An arginine sits among the hydrophobic side chains of a β-sheet on small ribosomal subunit protein bS6 from Deferribacterales. This sheet, with a neighboring loop and helix, is the site for a 125-residue nanobody.

Target sequence: MRVYETLFIVKPDLSQEDANKVFEQFKELIVKHNGKILHEEVWGKKTLAYKIQKFSEGYYFLINFEAEADFPKELERRFRLNESVIRFIVIKIDGKKFKLRNQPKKEETTPEEPKETVEEAKNEE

Starting nanobody: EVQLVESGGGLVQPGGSLRLSCAASRFSVSYALMYWVRQAPGKGLEWVSEIISVGGYTKYPDSVKGRFTISRDNAKNTLYLQMNSLRPEDTAVYYCAAMILIRGESGSTVAENYRGQGTLVTVSS

Computed backbone of the complex, before any changes:
Amino acid sequence: MRVYETLFIVKPDLSQEDANKVFEQFKELIVKHNGKILHEEVWGKKTLAYKIQKFSEGYYFLINFEAEADFPKELERRFRLNESVIRFIVIKIDGKKFKLRNQPKKEETTPEEPKETVEEAKNEE
Amino acid sequence: EVQLVESGGGLVQPGGSLRLSCAASRFSVSYALMYWVRQAPGKGLEWVSEIISVGGYTKYPDSVKGRFTISRDNAKNTLYLQMNSLRPEDTAVYYCAAMILIRGESGSTVAENYRGQGTLVTVSS
């Protein structure tokens, strides 16, 4: 069993209720494949950094889960088959180093669109 | 600080091929959603390929499917875009991009999107 995190985005032309049904379907999928839900978040409808399939926003859902090492590929395949899911990411997490693996050098309070952080006040060591 | 540096753009005749590279630093390409977007003159950003973090599954819009191939070399921390059978409408600035999940000290998770400086591809007879 390994620890994973997934963020996936549901197309915005669904109602919140229908988007939540998609979220429940994927949680159920994880459990049915002997996975365990560790944490979940509903971020609501948010602006995308780039248009996807002509959409400029979507419903964001986050799940932390435990699963067998071969399950993330199946989860990704199921995301691809669901026409309501327009983007997703699945990453493996070190359960004891969860924060360190993905942590950038930045302060807390990370903004939603970091595009301009690359060009401004640089000059550190 | 996350950096993405594209290279490999240039002038090519219709029907030709070109390979773009993107060197990533301060994060692992295997722990991010990596993708390419392009911006043709006078147009908005268009997504042209992505590769998912765990399974390595790739996805393309119909406009480039069968002609473009995204790949990554995790050991070199580099993303590639092989472009074949190029057409004049493929002329654009091509950007390497990443979506990275970050958990801040406040306990919230955010998705941060990063984009390189771009590399120009010109397809003309």

Every structure and outcome here reflects a computed view of the interface, not a laboratory measurement. Numbering runs sequentially along each chain and follows no antibody scheme.

The arginine is target R87, which starts out in a salt bridge with binder E50. Each mutant is compared with the parent sequence, meaning the best design so far.

Y57L changes a CDR2 tyrosine that lies against target R80 and hydrogen-bonds to it. After this mutation, predicted affinity is about the same, so the parent sequence stays. Leucine still touches R80, and the nanobody shifts so that its T58 backbone hydrogen-bonds to that arginine, perhaps replacing the lost bond.

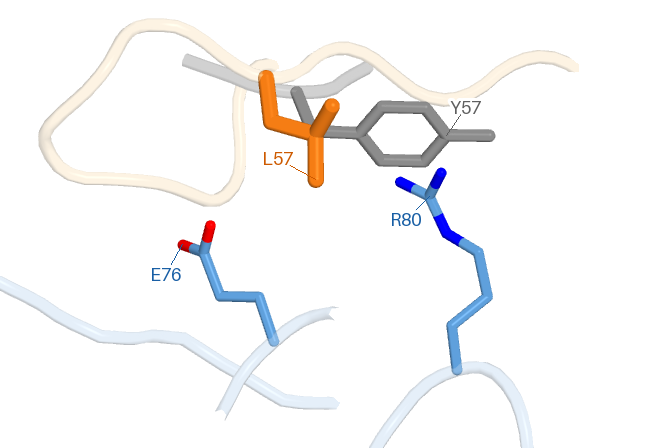
Y57L near target E76 and R80, with the old side chain gray, the new one orange and target residues blue. These views use one predicted model apiece and draw its polar contacts as dashes; some don't hold up in repeat predictions, and the text doesn't count them.

E50A removes the CDR2 carboxylate paired with target R87. Modelled binding comes out far weaker than for the parent sequence. The mutant cannot be placed reliably, so the likely cause, loss of the salt bridge, is inferred from the parent structure.

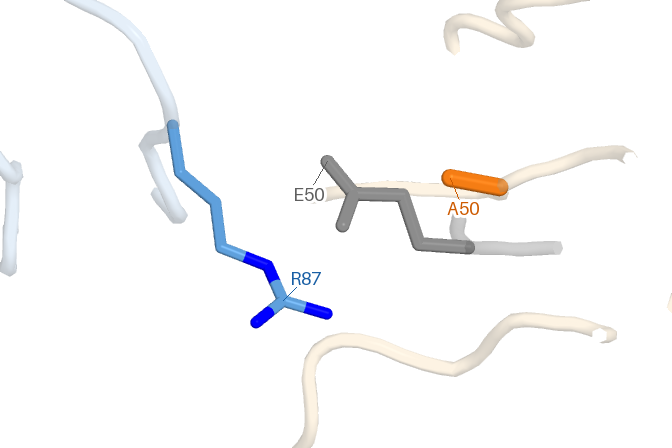
E50A beside target R87.

T109L alters a CDR3 threonine resting on target W43 and L62. Predicted affinity goes down. No dependable binding arrangement emerges, though leucine may simply be too bulky for the space.

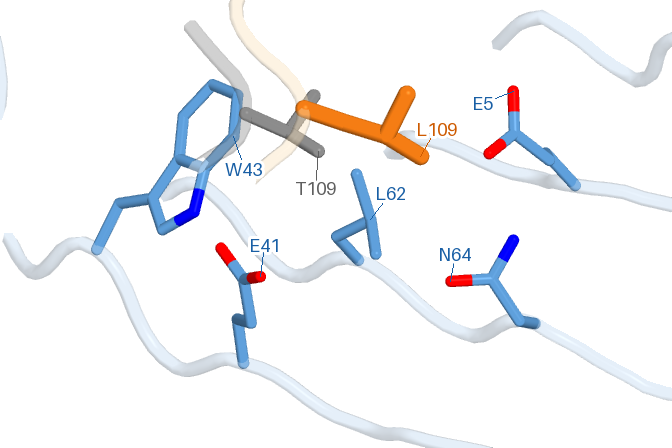
T109L with target E5, E41, W43, L62 and N64.

Y31R replaces a CDR1 tyrosine that only grazes target I91 and K92. This mutant wins on predicted affinity and becomes the parent sequence. The nanobody moves, and the arginine hydrogen-bonds to the backbone of target K92. A long, flexible donor seems to turn a marginal contact into a useful one.

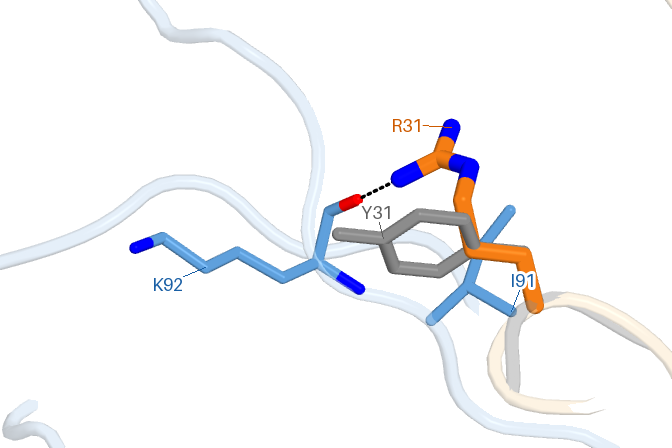
Y31R near target I91 and K92, with the old binder superimposed on the new placement.

G104Y adds a ring at a CDR3 position with no consistent target contact. Afterward, computed affinity is essentially unchanged, and glycine stays. Although the nanobody shifts, tyrosine finds no lasting partner either, which probably explains the tie.

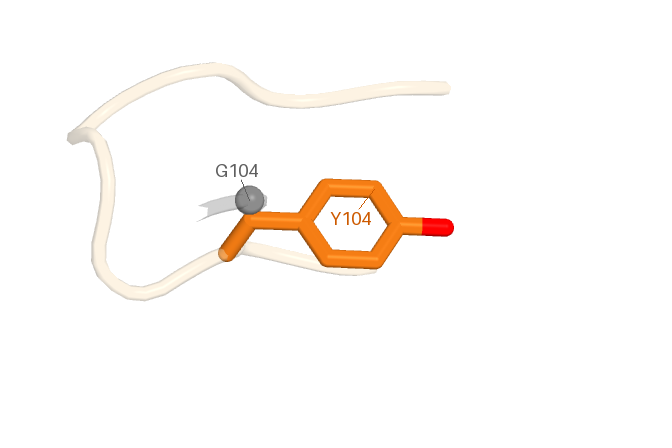
G104Y, with no target residue close enough to draw.

V54R changes a CDR2 valine that touches target P72, E76 and V90 and uses its backbone to hydrogen-bond to E76. With V54R, predicted binding comes out far stronger, and the mutation is carried forward. Arginine keeps contact with P72 and forms a salt bridge with E76, the likely source of the gain. As the nanobody resettles, its S53 meets target I89 and its Y57 meets target F88, while its G55 and Y57 let go of E76.

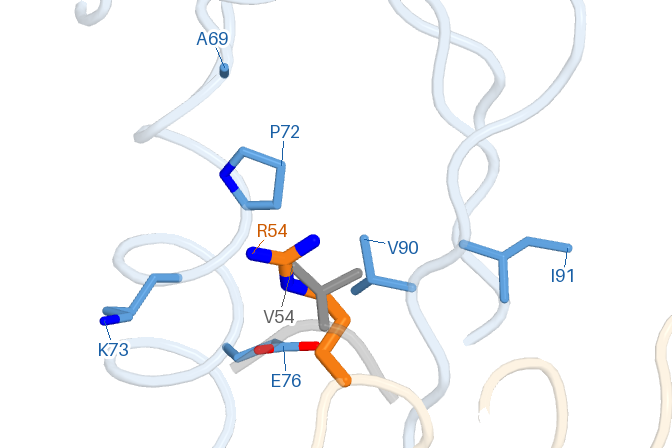
V54R with target P72, K73, E76 and V90.

I52S+N113D changes a CDR2 isoleucine lying on target E76 and F88, and a CDR3 asparagine touching target A49. Predicted affinity goes up, and both mutations join the parent sequence. Serine retains F88 and aspartate retains A49. Binder Y57 moves from target F88 to E76 and R77, and binder R54 loses its salt bridge. These contacts do not explain the gain, and neither mutation can be credited alone.

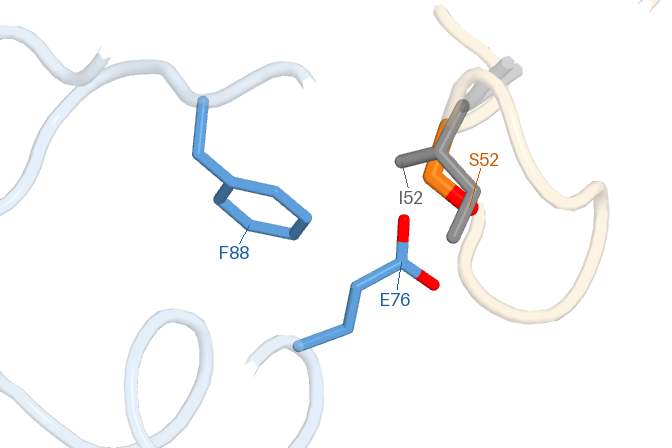
I52S beside target E76 and F88.

R103E reverses a CDR3 charge that pairs with target E5 but also lies against the positive target R101. The mutant roughly ties on predicted affinity, so arginine stays. Glutamate still touches R101, and losing the salt bridge may be offset by losing the repulsion.

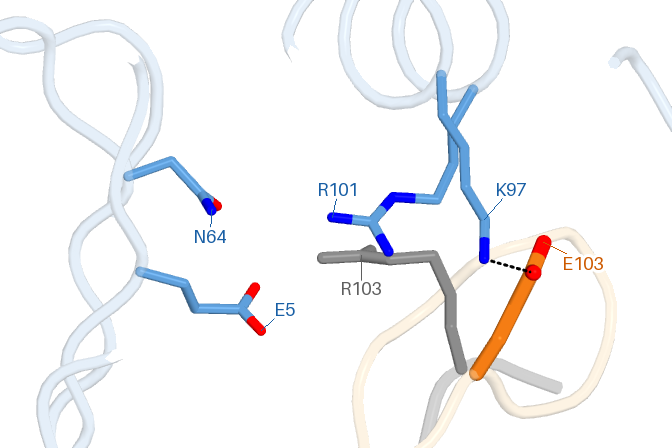
R103E with target E5, N64, K97 and R101.

S53D changes a CDR2 serine that contacts target I89 and hydrogen-bonds to the backbone of target V90. After S53D, expected affinity is far lower. Aspartate makes neither contact and sits near the negative target E76, while binder M99 also loses I89. In this setting, the mutant seems to incur repulsion without the contacts that could offset it.

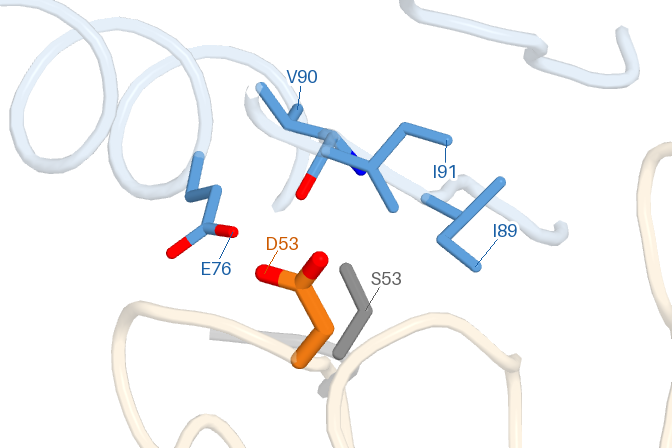
S53D with target E76, I89, V90 and I91.

Y57R replaces the binder ring now lying along target E76, R77 and R80. Modelled binding comes out weaker than for the parent sequence. Only the R80 contact survives. Since leucine is tolerated in the starting design, the trouble may be a positive charge near target arginines more than the missing ring.

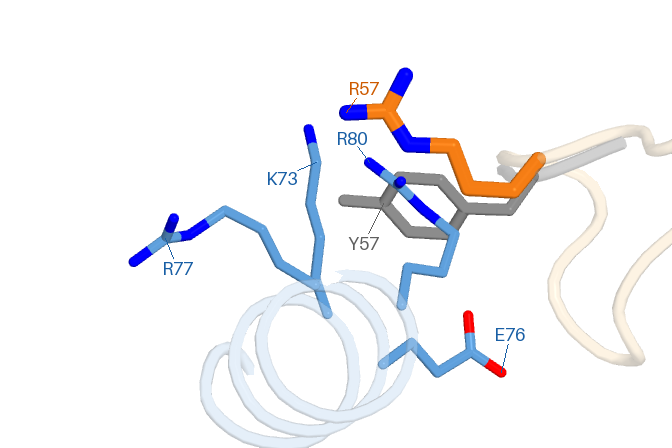
Y57R with target K73, E76, R77 and R80.

Y35R+D113W alters a CDR1 tyrosine resting on target Y50 and the CDR3 aspartate beside target A49. Predicted affinity drops sharply. With no trustworthy placement, the new contacts are unknown. Lost aromatic packing, added positive charge or tryptophan's bulk could each contribute.

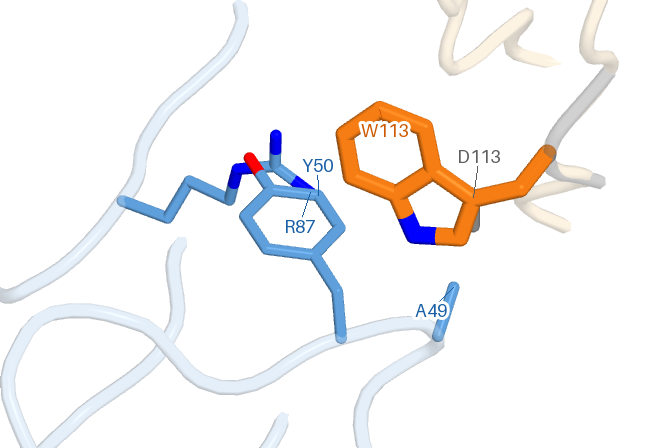
D113W near target A49, Y50 and R87, with the mutant superimposed on the earlier design's placement.

M99D puts a charge where a CDR3 methionine covers target L7 and I89. Against the parent sequence, the mutant loses heavily on computed affinity. Aspartate forms a salt bridge with target R87, but both hydrophobic contacts vanish, and binder S53 also leaves I89. A new ion pair apparently cannot make up for uncovering this nonpolar patch.

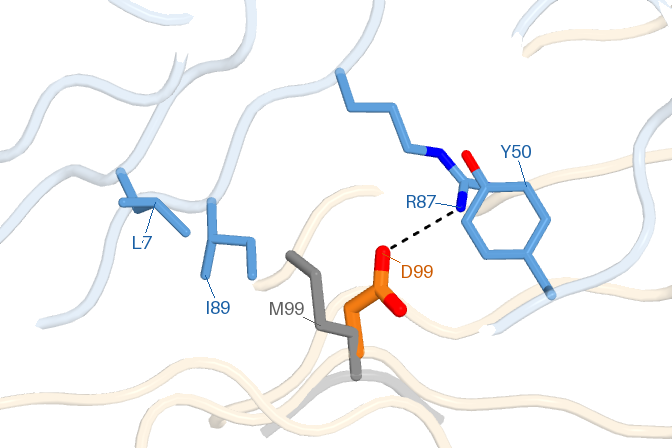
M99D with target L7, Y50, R87 and I89.

L33V+S53D shortens a CDR1 leucine touching target R87 and again replaces the serine that contacts target I89 and V90. After this pair, predicted affinity is higher, and both mutations are kept. Valine touches R87 and I89. Aspartate remains near target E76, yet now preserves the I89 contact and the V90 backbone bond. Binder R54 regains its salt bridge while leaving target P72, and framework W47 reaches target I52 and Q53. Because S53D alone does poorly in the same parent sequence, valine appears to let the interface accommodate it. Whether the aspartate itself helps is unknown.

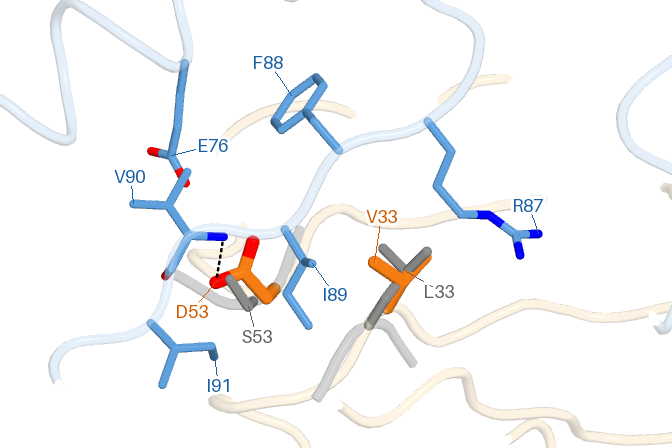
L33V+S53D with target E76, R87, F88, I89, V90 and I91.

E50Y+E105I replaces the binder glutamate paired with target R87 and a CDR3 glutamate that has no regular partner. Modelled binding comes out far weaker. The new tyrosine lies against R87 and hydrogen-bonds to the backbone of target F88, but the salt bridge is gone, and binder Y35 leaves target Y50. Position 50 is the likelier cause, though this pair cannot establish that.

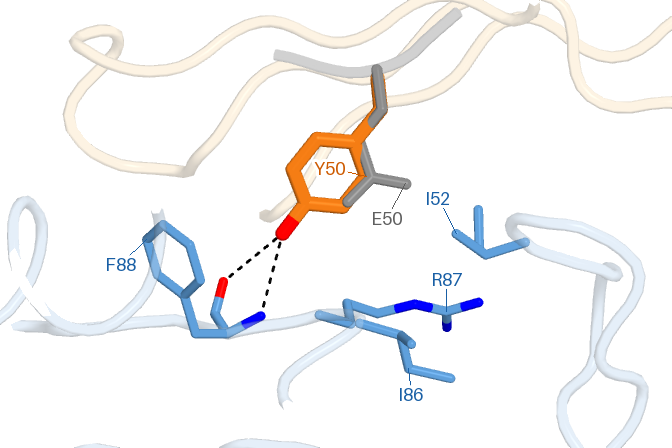
E50Y with target I52, I86, R87 and F88.

E50S puts a small polar group in place of that same partner of target R87. Predicted affinity goes down steeply. Serine makes no persistent target contact, binder Y35 trades target Y50 for a hydrogen bond to R87, and binder W47 loses target I52 and Q53. Together with the alanine and tyrosine mutants, this suggests that the position needs its negative charge.

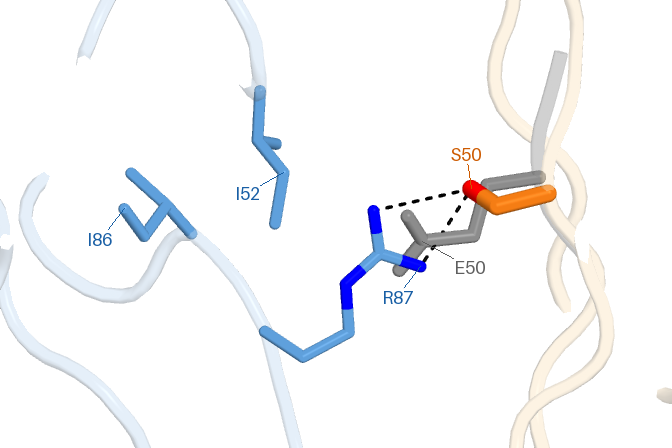
E50S with target I52, I86 and R87.

The best design overall is Y31R+L33V+I52S+S53D+V54R+N113D. Its interface is modelled with confidence, and it is predicted to bind far more strongly than the start.

Final nanobody: EVQLVESGGGLVQPGGSLRLSCAASRFSVSRAVMYWVRQAPGKGLEWVSEISDRGGYTKYPDSVKGRFTISRDNAKNTLYLQMNSLRPEDTAVYYCAAMILIRGESGSTVAEDYRGQGTLVTVSS

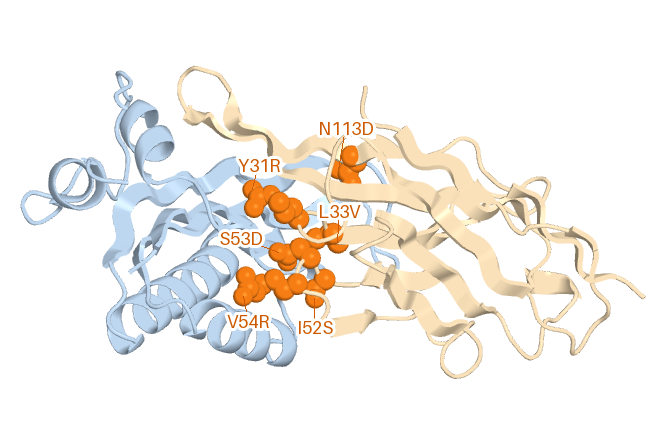
The final complex, with the target pale blue, the binder pale orange and side chains that differ from the start as orange spheres.

The predictions favor a binder that answers target R87 with glutamate at position 50, joined in the final model by a salt bridge from D113. Around this charged center they favor hydrophobic cover, with binder M99 and L101 over target L7 and I89, V33 against target R87 and I89, and the Y35 ring on target Y50. At the edges, arginine suits binder position 54, facing target E76, and position 31, reaching the backbone of target K92.

They disfavor removing the binder's charge at 50, or placing aspartate at 99, arginine at 57 or leucine in place of the compact T109. Binder position 53 does best when it keeps its hold on target I89 and the V90 backbone, so aspartate there is favored only alongside valine at 33.